Mutating an antibody Fv against methionine–tRNA ligase

The starting design was a 235-residue antibody Fv, modelled against a patch of strands and loops on methionine–tRNA ligase. All structures were computer models, and every effect on binding was predicted from them rather than measured.

Target sequence: MTPITKSQSDANAGNGTAPQKAKVKLEDFLKLEIRVGKIIVAERVQGSDKLLRLEFDFGNEKRQILAGIAQNYTPESLVGKQMPVIVNLEPRKMRGLESQGMILAIDAANDCALLHPNKEVPNGSRVT

Starting design: VH: QVQLVQSGAEVKKPGSSVKVSCKASGGSISDYAFSWVRQAPGQGLEYLGEVIPYYDFLDYNKKFKGRVTITADKSTSTAYMELSSLRSEDTAVYYCAREPTIEKLNGDDPYYWGQGTMVTVSS VL: DVVMTQSPLSLPVTLGQPASISCRSSQSLLGLAGYMHLNWFQQRPGQSPRRLIYKALLRDSGVPDRFSGSGSGTDFTLKISRVEAEDVGVYYCMQKLKGPLTFGQGTKLEIK

Predicted complex (target, then binder):
Amino acid sequence: MTPITKSQSDANAGNGTAPQKAKVKLEDFLKLEIRVGKIIVAERVQGSDKLLRLEFDFGNEKRQILAGIAQNYTPESLVGKQMPVIVNLEPRKMRGLESQGMILAIDAANDCALLHPNKEVPNGSRVT
Amino acid sequence: QVQLVQSGAEVKKPGSSVKVSCKASGGSISDYAFSWVRQAPGQGLEYLGEVIPYYDFLDYNKKFKGRVTITADKSTSTAYMELSSLRSEDTAVYYCAREPTIEKLNGDDPYYWGQGTMVTVSS
Amino acid sequence: DVVMTQSPLSLPVTLGQPASISCRSSQSLLGLAGYMHLNWFQQRPGQSPRRLIYKALLRDSGVPDRFSGSGSGTDFTLKISRVEAEDVGVYYCMQKLKGPLTFGQGTKLEIK
């Protein structure tokens, strides 16, 4: 008898008013590629008070990601930090920029809390 | 083909407001950017603003000094532009345009304009 | 704001002859992914605009191959290799790199 995998975390973690999503199969979750990236560039997006342009180092590649955290974090506070990133989403374009992934963050009312490994890991480490 | 259908022509008095709708016939509204552009009679094209629902992003042309409000309704796949404190020089055809935000590998990336909405501001 | 300057503003052309429209931006339109964020639109009399060229070089779907875009940085050109009667209208360049989005003044193409 193989051990039972852990149950999925509650989808309500970020916002108590958000509707609960339907259950998914483990195989659907495993379609996501989530890797740890280190922020190497962070800067404001001209014309937006909500977006930061982040460049992440994943070891074997670098990616640009647009994130709506400018009202919660300064660019200089972010450089050097590691966080989990979904890297197999279709890219999105915005005003001559491309976003090649999505950071995972906690939506906490009027704040946005970031997620970090509790110890430094190699850039590009897989999140499972 | 995708159709962007705009609301009908309007005649307005100075000082009033107009709200123009733009309904898209395909795709999730979160996959697109919606731009608003106007054209006064015999004149060129002028940008009013843009909404990108996926990013909760709004951009306005500062020329209008806060008179423009752009919104999008996901449940009806409809974008809106409201222009307040109307003046006679706001007489124009108002266009919406839609562009995908997802970059497909070999995608045809259509950029469509609505049919236009004539707004006439007169006493 | 990025200023877009077109020339000429009026372009009479003989049927079957080439036409060329210039557009200059006050700032580079090079995006971080290496593309020039310059669009060309055609507006036929009484119609909505339609996109012809995007990313300075790429022809939109359904646009005849007699239309081509070229240029880089701040200087861009739309060319029509052989003008046809259906090409009558006003042509606009537009930058989509920095807000607010801005258009050139338009070039009115006419058959002489």

Heavy- and light-chain residues carry the prefixes H: and L:, and unprefixed residues belong to the target. Numbering runs sequentially along each chain.

The interface centred on the target segment from R92 to R95. H:D31 formed a salt bridge with R92, H:E99 with K93, and both H:E50 and H:D59 with R95. In CDR-H2, H:I52, H:Y55 and H:F57 gathered around M94. CDR-H3 made backbone hydrogen bonds with P91 and K93, while the light chain rested against R53, R95, G96 and L97.

The first variant combined H:D109->G, L:G31->T and L:H37->V, and was predicted to bind much more weakly than the start. In CDR-L1, L:H37 had packed against G96 and L:G31 had grazed it, whereas H:D109 in CDR-H3 had no steady target contact. Valine may have been too short to replace histidine, but the variant had no reliable pose and the three effects could not be separated. The start remained the parent, the best design so far.

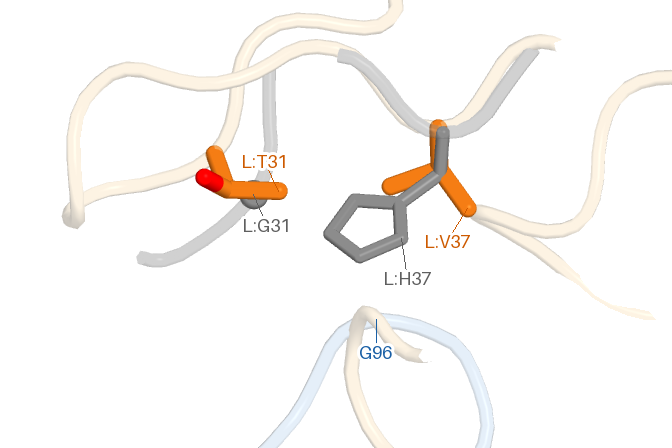
L:H37->V and L:G31->T near G96, laid onto the parent's pose, with old side chains gray, new ones orange and target residues blue. Each close-up shows one of several predicted models, with close polar atoms joined by dashes; the text goes by what most predictions agree on, which may be fewer bonds.

H:F57->K was predicted to destabilize the complex severely and was dropped. The CDR-H2 phenylalanine had lain against S48, M94 and R95, and the lysine variant could not be placed with confidence. A flexible, positive side chain was probably a poor substitute for a flat ring beside methionine and arginine.

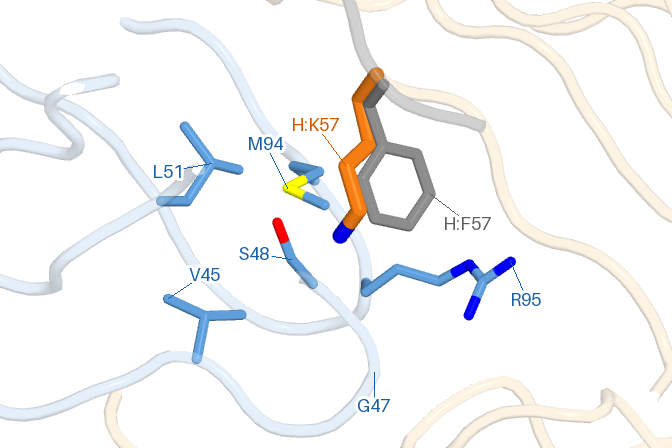
H:F57->K on the parent's pose, with S48, M94 and R95.

The variant carrying H:E50->Q ranked far lower than the parent. This CDR-H2 glutamate had formed a salt bridge with R95, and no dependable pose emerged with glutamine. Because the two side chains are nearly the same size, the result suggested that the negative charge itself mattered.

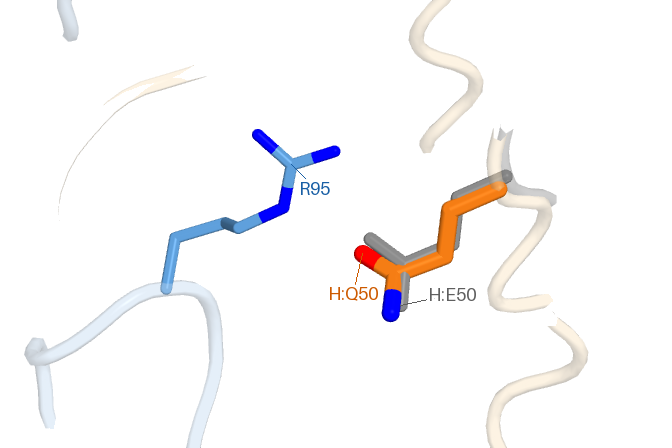
H:E50->Q beside R95, overlaid on the parent's pose.

In CDR-H1, H:D31->W was expected to reduce affinity sharply, so the parent was retained. The aspartate had paired with R92, while the tryptophan's contacts could not be established. The lost charge was not necessarily the cause, since the bulky indole may simply have been hard to accommodate.

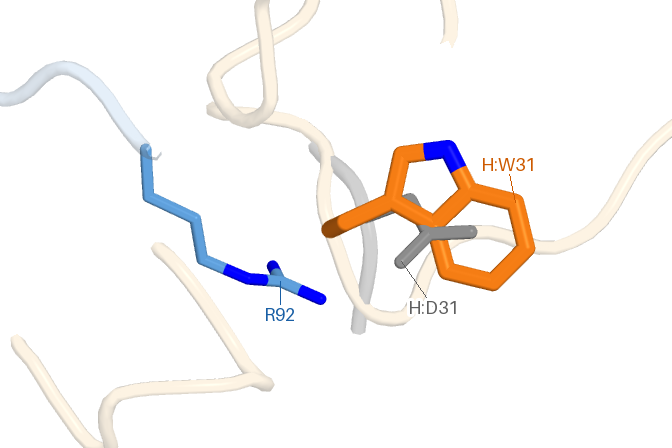
H:D31->W beside R92, shown on the parent's pose.

H:T101->Q, in CDR-H3, was predicted to stabilize the complex, and this variant became the parent. Threonine had made a hydrogen bond to R92 and a backbone-to-backbone bond with K93. Glutamine kept only the latter, so its contacts did not explain the gain.

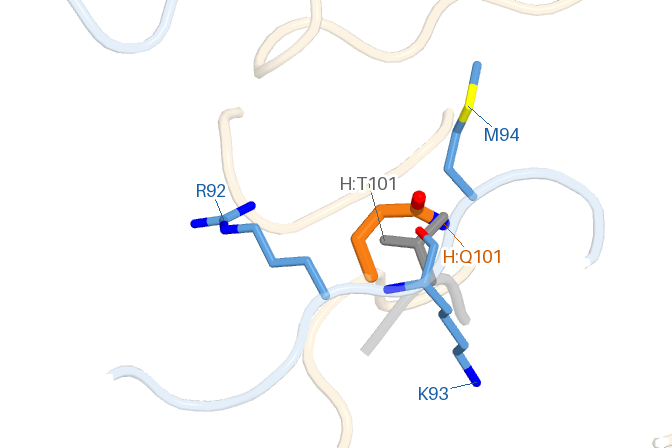
H:T101->Q with R92, K93 and M94.

A variant with H:P53->E, H:I102->W and L:L97->Y was predicted to bind far more weakly than the new parent. H:I102 had packed against E90 and R92, L:L97 in CDR-L3 had brushed R95 and G96, and H:P53 had made no lasting contact. The new pose was uncertain. Larger rings might have crowded the interface, or losing proline might have loosened CDR-H2.

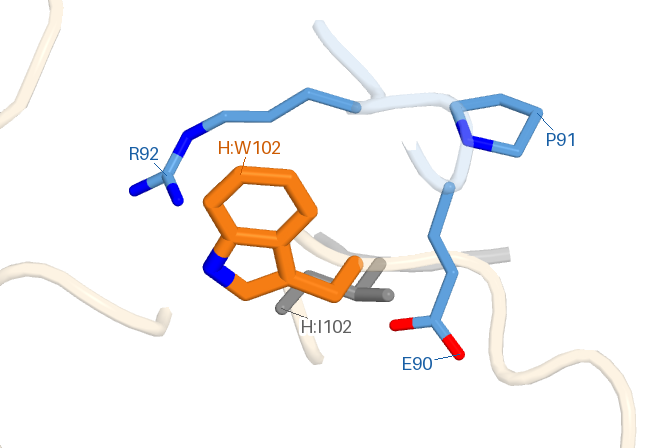
H:I102->W with E90, P91 and R92.

H:I29->N ranked much lower and was not carried forward. The CDR-H1 isoleucine had no steady contact with the target, and the variant lacked a convincing pose, so contacts offered no explanation. A hydrophobic residue here often anchors the loop in its own domain, a role that polar asparagine would probably fill poorly.

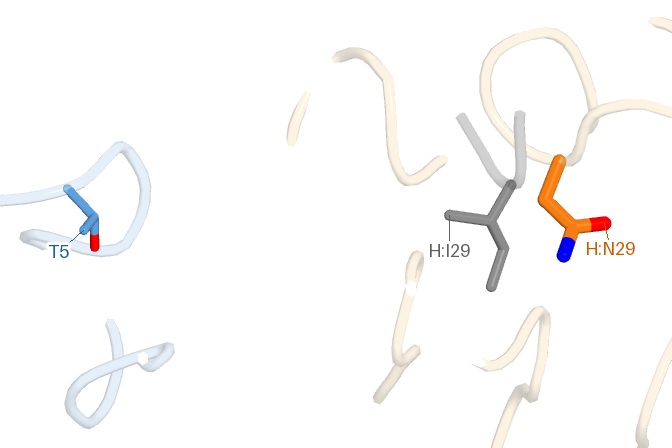
H:I29->N, drawn with target residue T5.

Together, H:Y54->W, H:L58->I and H:I102->H were expected to reduce affinity greatly, and the parent stood. H:Y54 and H:I102 had both leaned on R92, the latter also on E90, while H:L58 had only skimmed G47. No trustworthy pose showed what replaced these contacts. Disturbing two neighbours of R92 was a plausible cause, although no single mutation could be blamed.

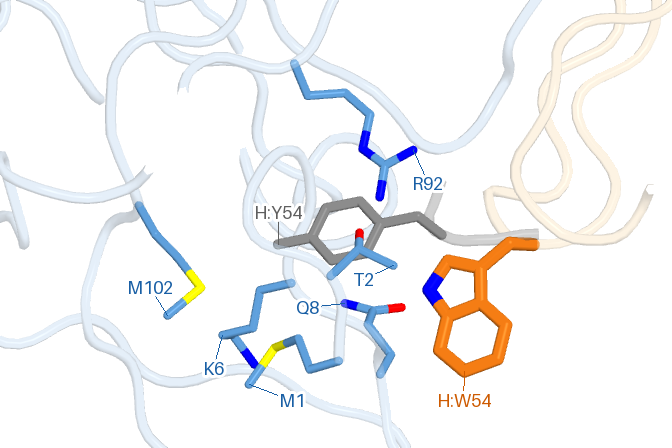
H:Y54->W with R92, M102 and residues near the target's N terminus.

H:E103->F was predicted to destabilize the complex strongly and was discarded. In the parent, this CDR-H3 glutamate bonded to P91 through the backbone and lay against K93, close to the like charge of E98. Phenylalanine would have removed that repulsion, yet yielded no reliable pose. A flexible, acidic side chain may have suited the neighbouring lysine better than a rigid ring.

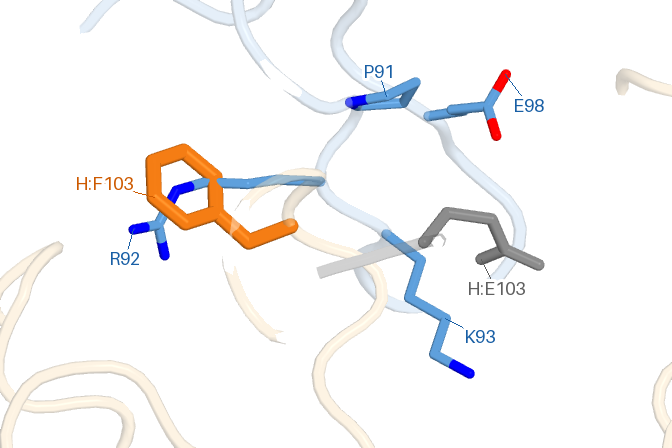
H:E103->F on the parent's pose, with P91, R92, K93 and E98.

The combination of H:E103->N, L:L97->W and L:L101->S ranked far lower than the parent and could not be docked confidently. Asparagine shortened and neutralized the side chain beside K93. In CDR-L3, tryptophan added bulk at a glancing contact with R95 and G96, and serine replaced a leucine that had packed against R95. Any of these could have contributed.

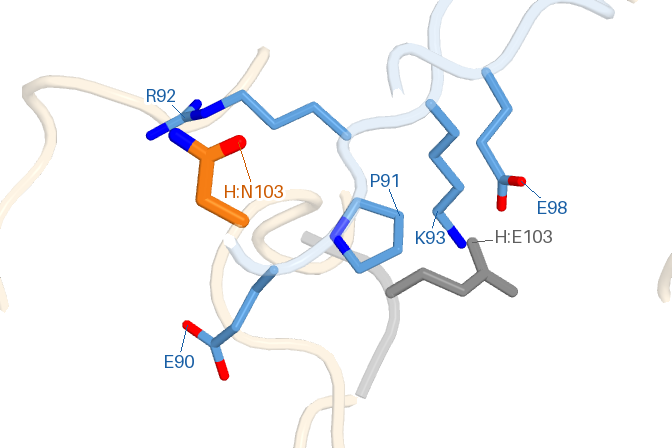
H:E103->N on the parent's pose, near P91, K93 and E98.

With H:I52->P, the Fv was predicted to bind much more weakly, leaving the parent unchanged. Isoleucine had packed against M94, and the proline variant found no convincing placement. Proline restricts the backbone and lacks an amide hydrogen, so it may have distorted CDR-H2 as well as removing hydrophobic contact.

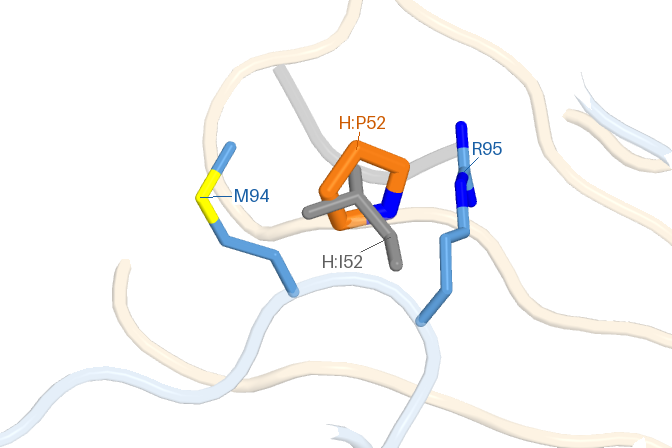
H:I52->P with M94 and R95.

The mutations H:D31->Q, L:L32->F and L:H37->Y were together expected to enhance affinity, and all three passed into the parent. H:Q31 gave up the salt bridge to R92 and had no steady contact. L:L32 had touched R53 and L97 and made a backbone bond with G96, whereas L:F32 lay against E55, K62, R63 and Q64. L:Y37 kept the packing on G96 and added a hydrogen bond to E98.

Elsewhere, H:Y55 and H:Q101 picked up packing against R92 relative to the previous parent, and H:F57 reached G47. The larger aromatic residues may have fitted CDR-L1 better to the target's strands, but no mutation was tested alone. The H:D31 salt bridge was dispensable in this setting, which pointed to bulk as the earlier difficulty with tryptophan.

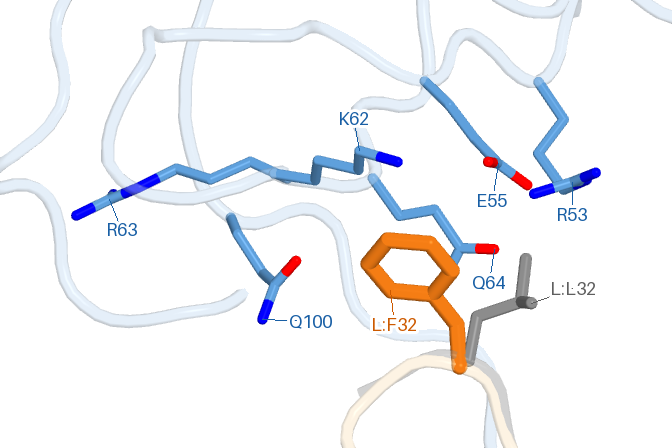
L:L32->F with R53, E55, K62, R63 and Q64, the old binder laid onto the new pose.

Adding H:L58->I, H:Q101->D and H:E103->L to this parent was predicted to destabilize the complex greatly, and none was kept. H:Q101 had packed against R92 and hydrogen-bonded to the K93 backbone, H:E103 had contacted P91 and K93, and H:L58 had scarcely reached G47. The variant's pose was unresolved. Aspartate may have been too short to replace glutamine, or leucine too nonpolar beside K93.

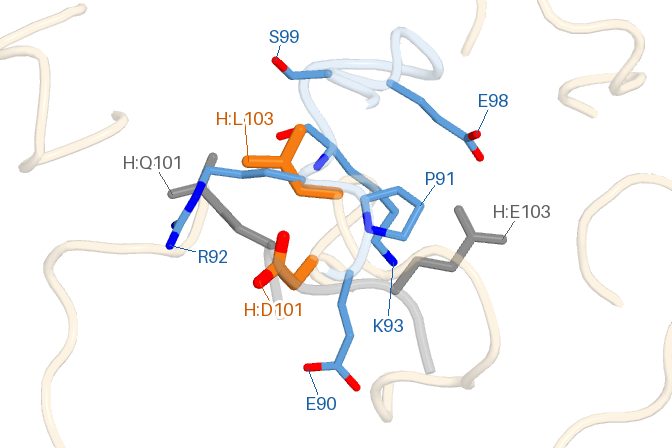
H:E103->L and H:Q101->D on the parent's pose, with P91, R92, K93 and E98.

The H:Y55->W variant was predicted to bind more tightly and replaced the parent. Tyrosine had packed against L51, L66, R92 and M94. Tryptophan preserved these contacts, reached S99 and formed a hydrogen bond to the K93 backbone. Its broader ring probably filled this largely hydrophobic site more completely while supplying an NH donor.

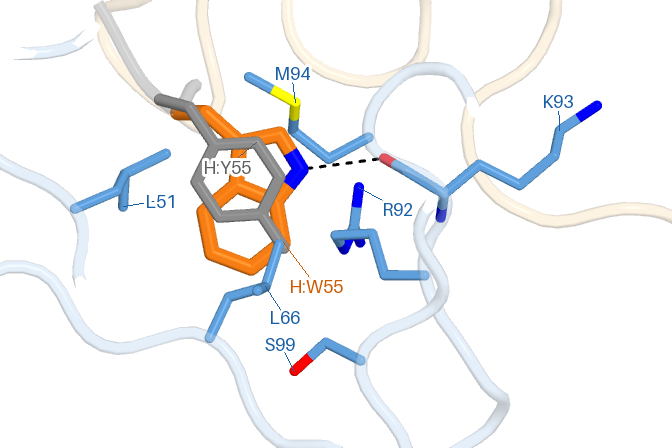
H:Y55->W among L51, L66, R92, K93, M94 and S99.

The best design overall thus carried H:D31->Q, H:Y55->W, H:T101->Q, L:L32->F and L:H37->Y. It ranked far higher than the start, and its interface was modelled with moderate confidence. In that model, L:K55 formed a salt bridge with E98, and L:Y37 no longer showed its hydrogen bond to that residue. The packing of H:Q101 on R92 and of H:E103 on K93 was also absent.

Final design: VH: QVQLVQSGAEVKKPGSSVKVSCKASGGSISQYAFSWVRQAPGQGLEYLGEVIPYWDFLDYNKKFKGRVTITADKSTSTAYMELSSLRSEDTAVYYCAREPQIEKLNGDDPYYWGQGTMVTVSS VL: DVVMTQSPLSLPVTLGQPASISCRSSQSLLGFAGYMYLNWFQQRPGQSPRRLIYKALLRDSGVPDRFSGSGSGTDFTLKISRVEAEDVGVYYCMQKLKGPLTFGQGTKLEIK

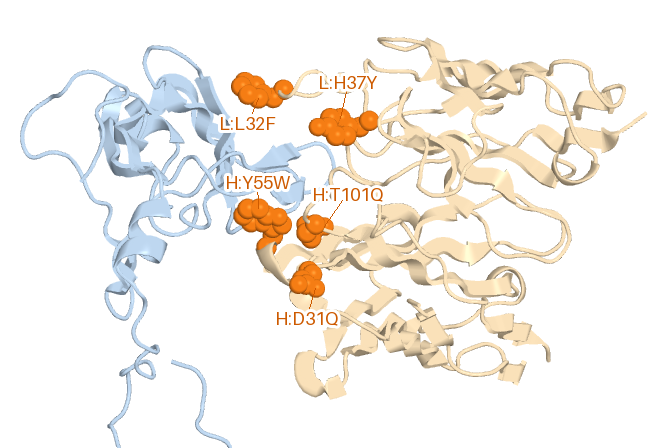
The final complex, with the target pale blue, the binder pale orange and side chains that differ from the start as orange spheres.

For this target, the predictions favored a binder that surrounded M94 with hydrophobic side chains and met the nearby basic residues with acids. CDR-H2 carried much of the interface, with isoleucine at H:52, tryptophan at H:55, phenylalanine at H:57 and glutamate at H:50 facing R95. The acids H:D56, H:D59 and H:E99 paired with K50, R95 and K93, respectively, although they were never varied. In CDR-H3, glutamine was preferred at H:101 beside the K93 backbone, and every variant that replaced H:E103 ranked far lower. Aromatic residues at L:32 and L:37 were favored as part of a group of mutations.

The predictions argued against neutralizing H:50, placing a positive charge at H:57, introducing proline at H:52 or making H:29 polar. Added bulk was favored only in particular places: a large ring suited the site beside L51, L66 and M94, but was predicted to weaken binding greatly at H:31 and H:103.